# Tuning a nanobody against proteasome chaperone 3

The target is proteasome chaperone 3 from Cyberlindnera fabianii: MSLNATKTITEVLQGREISVQSVDFADKHLLFVRVDGEADTTFDVKAPDANTMLQLQLGGQSAAEDFTCEKTCLIGQNTNLKLGIAVNQIAKVLYTNSESRNLVISISSKLFASPSSGNEFETLVDLLQLVKRVIT

The starting binder is a 115-residue nanobody: EVQLVESGGGLVQAGESLRLSCAASGSTSSFAVYGWYRQPPGKQREGVAAIWRRGRKIYAESVKGRFAISKANAKNTVYLQMNSLRPEDTAVYYCKVLADFTDYWGQGTQVTVSS

The site combines a helical stretch of the target, from Ala50 to Leu58, with a polar segment from Asn97 to Arg101. Flanking these are Asp24 and the chain's end, Lys132 to Thr136. Numbering runs sequentially along each chain, without an antibody scheme.

Every structure and binding effect here, however plausible, is computed rather than measured. Each mutant is built on, and compared with, the best design so far: the incumbent.

## 1. R54Y+L98I

How does R54Y+L98I fare against the target compared with the starting design? It is predicted to fare better, and becomes the incumbent.

Binder Arg54 forms a salt bridge with target Asp24 but sits near the target's positive Arg101. Tyrosine gives up the bridge and hydrogen-bonds to target Ser100, while binder residue 98 stays against target Asn97. Relief of charge repulsion may help, though neither mutation is tested alone.

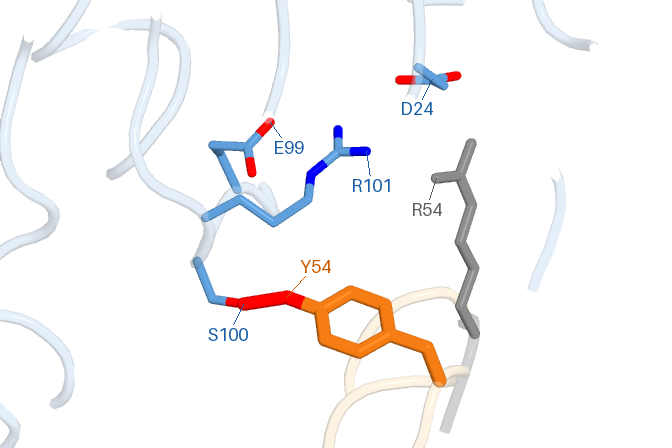
R54Y beside target Asp24, Glu99, Ser100 and Arg101, with the old side chain gray, the new one orange and target residues blue. Each close-up shows one of several predicted models, with close polar atoms joined by dashes; some don't hold up in repeat predictions, and the text doesn't count them.

## 2. F31N+D100N

Which way should F31N+D100N shift affinity? Upward, the prediction says, and both mutations carry forward.

Binder Phe31 has no lasting contact, whereas Asn31 hydrogen-bonds through its backbone to target Ser98. Binder residue 100 only grazes the target in either form. Elsewhere, binder Arg53 gains a salt bridge to target Asp24, despite nearing target Arg101, to which binder Tyr54 now hydrogen-bonds. Some of the benefit may therefore come from the loops settling differently.

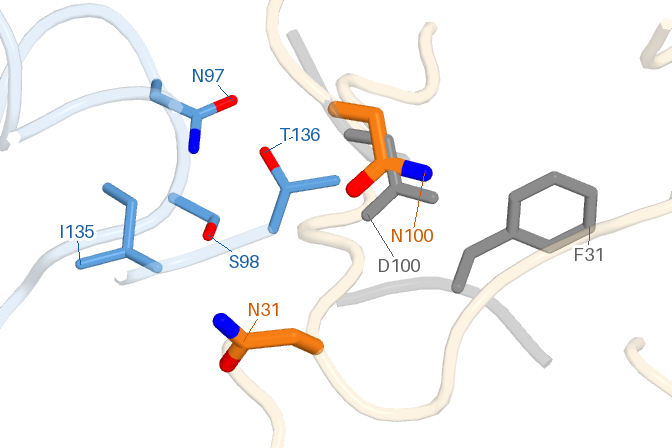
F31N and D100N with target Asn97, Ser98, Ile135 and Thr136.

## 3. W52Y+I58L

Where does binding move with W52Y+I58L? Nowhere much; predicted binding stays about flat, and the incumbent remains.

At binder position 52, tyrosine keeps most of tryptophan's packing and trades a hydrogen bond with the target's Ser98 backbone for one with its Gln57. Binder Leu58 rests on target Ala50 and Met53, where isoleucine meets Ala50 and Leu54. Both look like even exchanges between similar side chains.

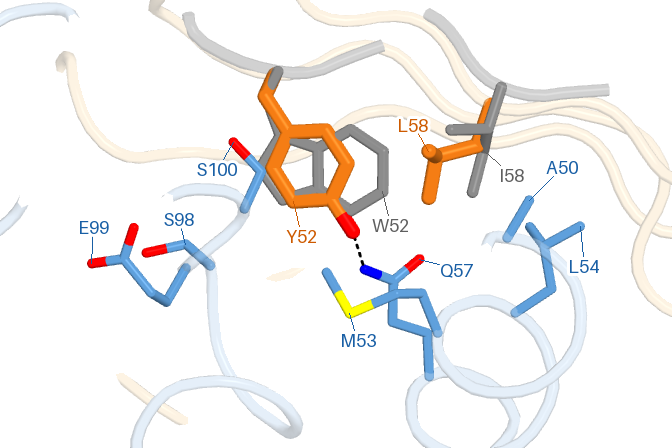
W52Y and I58L with target Ala50, Met53, Leu54, Gln57 and Ser98 to Ser100.

## 4. A50Y+K96Q

Does A50Y+K96Q bind less well than the incumbent? Yes, it is predicted to bind far less well, and is discarded.

In the incumbent, the binder's Ala50 brushes target Leu54, and its Lys96 hydrogen-bonds to the backbone of target Gln57. The mutant cannot be placed reliably, so there are no new contacts to read. A bulky tyrosine might crowd the helix, and glutamine might be a poor substitute for lysine, but both explanations are conjecture.

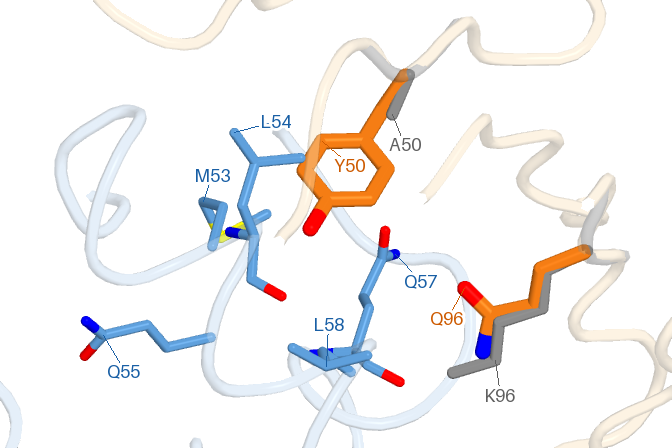
A50Y and K96Q laid onto the earlier design's pose, beside target Met53, Leu54, Gln55, Gln57 and Leu58.

## 5. V33L+Y59F

How does V33L+Y59F compare with the incumbent? It fares worse in the model, so neither mutation stays.

Binder Leu33 keeps valine's contact with target Ser98 and also reaches target Gln57. Binder residue 59 skims the target helix with or without its hydroxyl. The contacts do not explain the drop, a reminder that touching more of the target need not help.

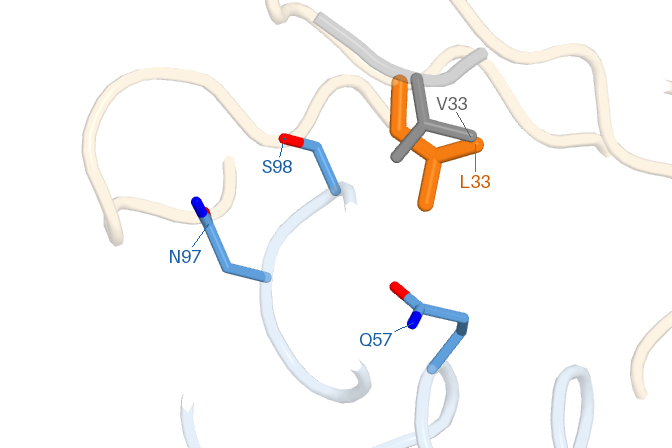
V33L with target Gln57, Asn97 and Ser98.

## 6. R56W+I98T

What shift in affinity would you predict for R56W+I98T? Downward; computed affinity drops, and the incumbent holds.

Binder Trp56 gains packing against target Met53 but lacks arginine's hydrogen bond to the backbone of target Ser100. The binder's smaller Thr98 keeps target Asn97 and loses Gln57, and binder Tyr54 parts from target Arg101. The added hydrophobic contact apparently cannot repay these losses.

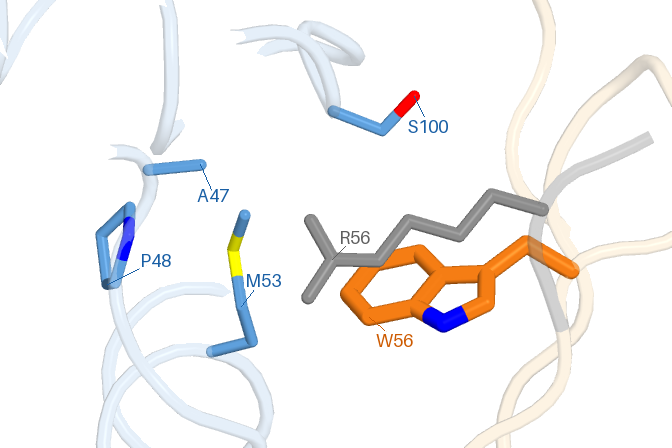
R56W with target Ala47, Pro48, Met53 and Ser100.

## 7. N31H+F101L

Which direction does binding take with N31H+F101L? Downward, as modelled, and the mutant is set aside.

Binder His31 loses the backbone hydrogen bond to target Ser98. Binder Leu101 still lies against target Asn97, Lys132 and Ile135 and adds Thr136, but loses target Val93 and a backbone hydrogen bond to Asn97. Each mutation removes a hydrogen bond, so either could be responsible.

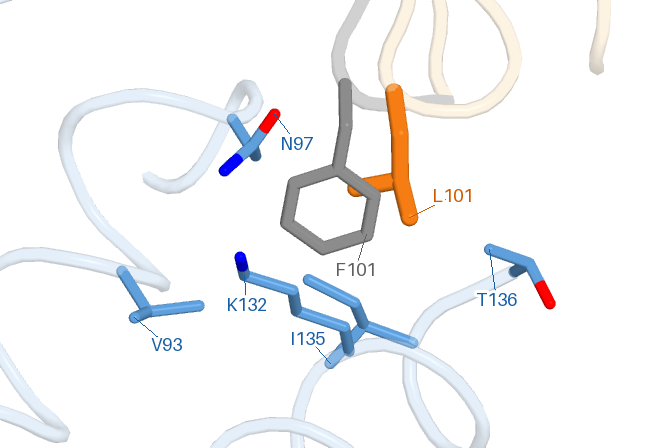
F101L with target Val93, Asn97, Lys132, Ile135 and Thr136.

## 8. W52Y+R53K

Is W52Y+R53K a weaker binder than the incumbent? No, it is predicted to bind better, and takes over.

Binder Tyr52 again hydrogen-bonds to target Gln57. Binder Lys53 keeps the salt bridge to target Asp24 and, in this model, avoids target Arg101, although binder Tyr54 loses its hydrogen bond to that arginine.

Since W52Y brings no gain alongside I58L, lysine's more compact charged group is a tempting explanation. However, R53K is not tested alone, and Lys53 lies near Arg101 in other models.

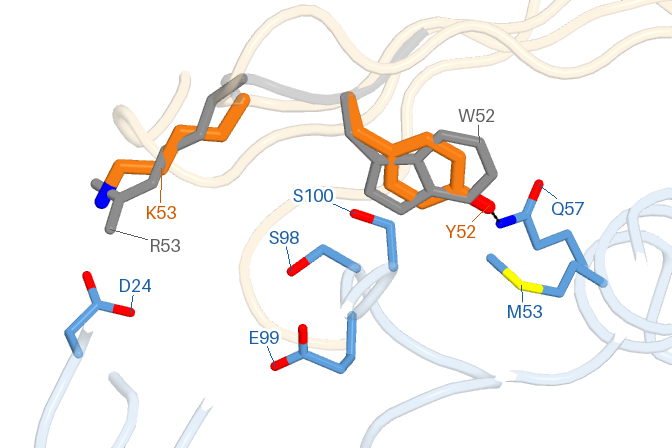
W52Y and R53K with target Asp24, Met53, Gln57 and Ser98 to Ser100.

## 9. F101L+D103H

How does F101L+D103H fare? Better, by prediction, and it becomes the incumbent.

Binder Leu101 makes the same trade as in mutant 7. This time binder Asp103, which hardly reaches target Gln57, becomes a histidine that hydrogen-bonds to target Asn97, perhaps replacing the bond lost with phenylalanine.

Binder Tyr54 also picks up target Asn4, while binder Arg56 leans on target Arg101 and moves its hydrogen bond from the backbone of target Ser100 to the side chain. A mutation from a losing pair can thus succeed in different company.

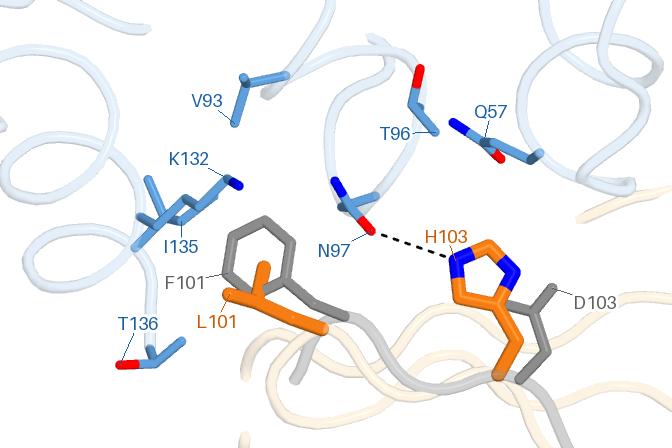
F101L and D103H with target Gln57, Val93, Asn97, Lys132, Ile135 and Thr136.

## 10. K53T+R56S

Which way is affinity expected to shift with K53T+R56S? Downward; it likely drops, and both mutations are left behind.

Binder Thr53, short and neutral, loses the salt bridge to target Asp24 and finds no stable replacement. Binder Ser56 still hydrogen-bonds to target Ser100 but no longer reaches target Arg101. Long, positive side chains seem useful on this loop, though the two losses cannot be separated.

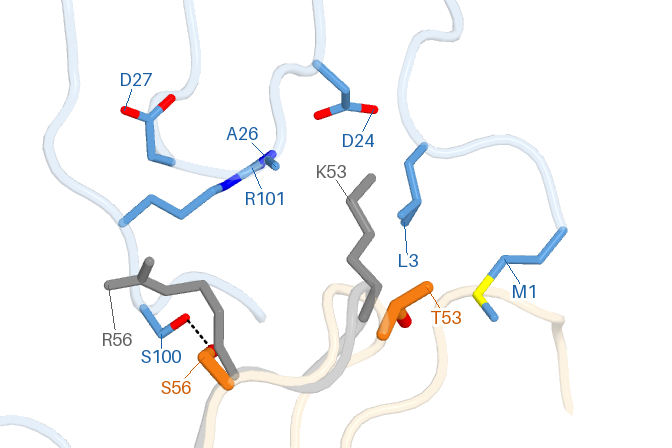
K53T and R56S with target Asp24, Ala26, Asp27, Ser100 and Arg101.

## 11. R56N+K96F

Where does R56N+K96F send binding? Downward in the prediction, leaving the incumbent in place.

Like serine, binder Asn56 keeps a hydrogen bond to target Ser100 and loses target Arg101. Binder Lys96 donates hydrogen bonds to the backbone of target Gln57 and Leu58, which a phenyl ring cannot do. The binder's framework also loses two contacts, Tyr37's bond to target Leu54 and Arg45's packing against target Leu58, suggesting a looser hold on the helix.

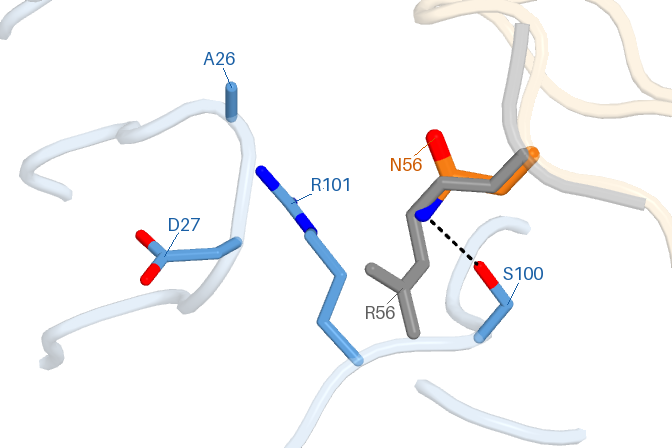
R56N with target Ala26, Asp27, Ser100 and Arg101.

## 12. N31P+Y52E

Does N31P+Y52E bind less well than the incumbent? Yes, its computed binding is weaker, and it is dropped.

Binder Asn31 by now hydrogen-bonds to the backbone of target Ile135, and proline offers no such donor. Binder Glu52 gains hydrogen bonds to target Ser100 but loses tyrosine's contacts with target Gln57 and Ser98. It also puts a negative charge beside target Glu99, which is probably unfavorable. Binder Lys53 loses its salt bridge too.

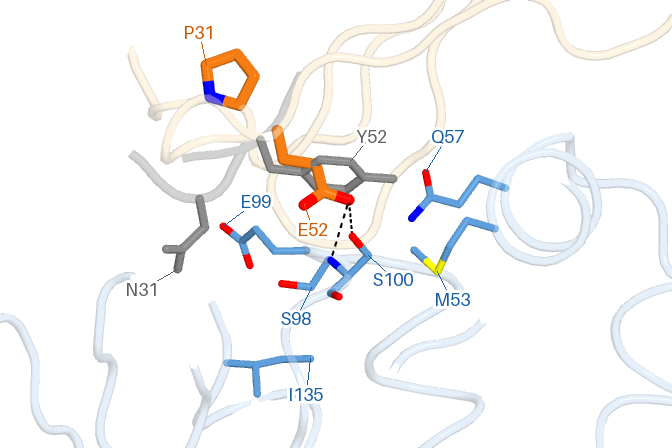
N31P and Y52E with target Met53, Gln57, Ser98 to Ser100 and Ile135.

## 13. S29I+I58L

How does S29I+I58L fare next to the incumbent? It is predicted to fare worse, and is not kept.

Binder residue 29 makes no persistent contact in either form. Binder Leu58 loses target Leu54, while the binder's Asn31 and Tyr54 let go of target Ile135 and Asn4, respectively. I58L is tolerated in mutant 3, so an indirect effect of Ile29 on its loop is possible, but unproven.

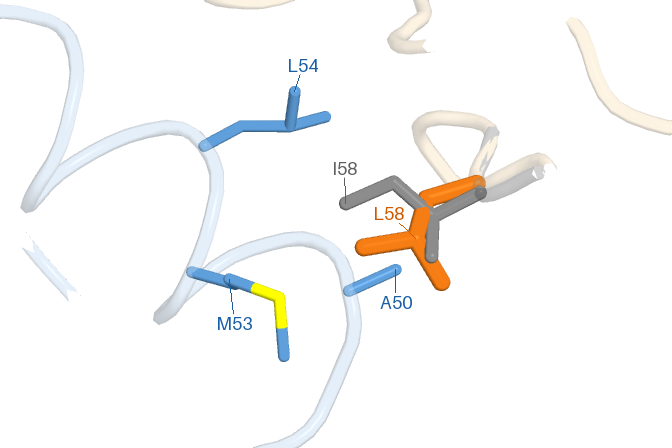
I58L with target Ala50, Met53 and Leu54.

## 14. I58L+L101F

In which direction should I58L+L101F shift affinity? Neither; predicted affinity is about unchanged, so the incumbent stays.

Binder Leu58 again gives up target Leu54. Restored binder Phe101 holds target Asn97, Lys132 and Ile135 but not Thr136, and binder Tyr52 slips off target Ser98. Unless opposing effects cancel, both mutated positions appear to accept either hydrophobic residue.

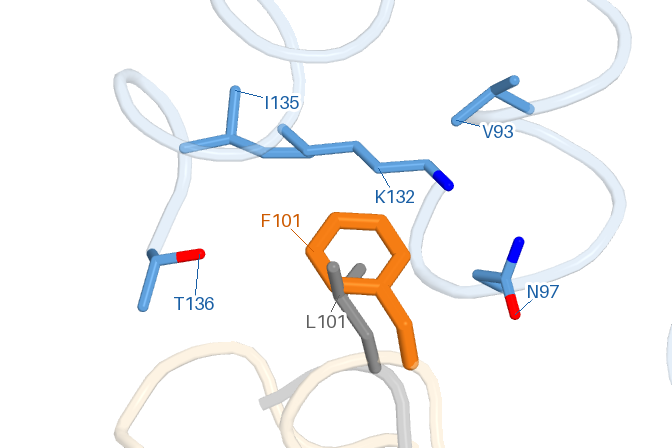
L101F with target Val93, Asn97, Lys132, Ile135 and Thr136.

## 15. A50S+Y59F

Which direction does binding move with A50S+Y59F? It stays roughly level in the model, and the incumbent is retained.

Binder Ser50 and Phe59 only brush the target helix, like the residues they replace. This tolerance hints that V33L is the costlier half of mutant 5, although the background differs.

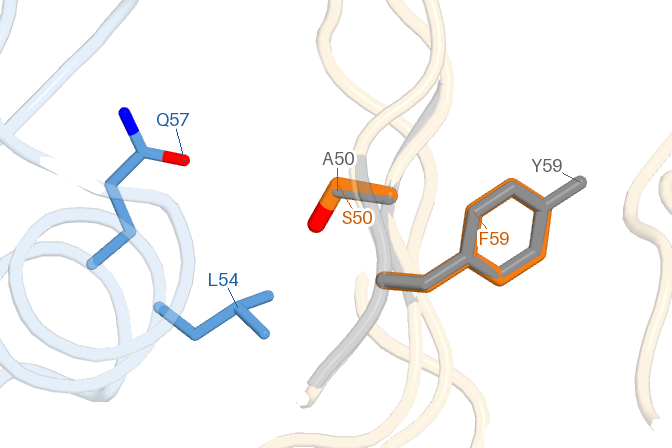
A50S and Y59F with target Leu54 and Gln57.

## The resulting design

The best design overall is mutant 9: EVQLVESGGGLVQAGESLRLSCAASGSTSSNAVYGWYRQPPGKQREGVAAIYKYGRKIYAESVKGRFAISKANAKNTVYLQMNSLRPEDTAVYYCKVIANLTHYWGQGTQVTVSS

It carries F31N+W52Y+R53K+R54Y+L98I+D100N+F101L+D103H. It is predicted to bind far better than the starting nanobody, with a confidently modelled interface.

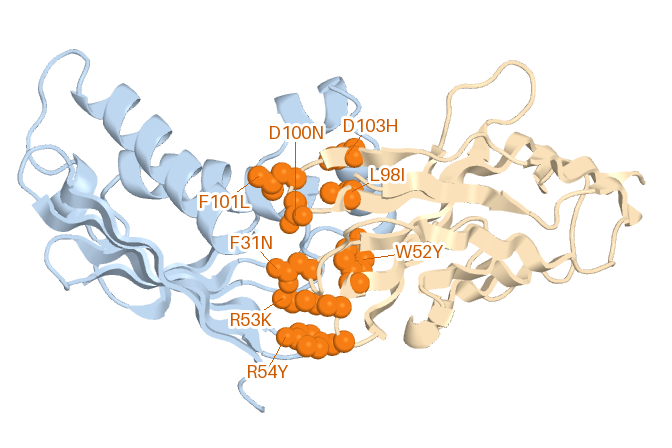
The final complex, with the target pale blue, the binder pale orange and side chains that differ from the start as orange spheres.

## What this target wants

Along the target helix, the predictions favor packing backed by hydrogen bonds. The binder's Tyr37, Arg45 and Trp105 surround target Leu58, binder Ile58 covers target Ala50, Met53 and Leu54, and binder Lys96 bonds to the backbone at the helix's end.

Around the target's polar segment and Asp24, they favor a binder with an aromatic ring at 52, lysine at 53 for the salt bridge, tyrosine at 54 and arginine at 56. Toward target Asn97 and the chain's end, the preferred binder has hydrophobic residues at 98 and 101, with hydrogen bonds from Asn31 and His103.

The predictions disfavor mutants that replace binder Lys96, Arg56 or Asn31, remove the charge at 53, put an acid at 52, or add much bulk at 33 or 50. Because every mutation is tested with a partner, each of these preferences remains an inference.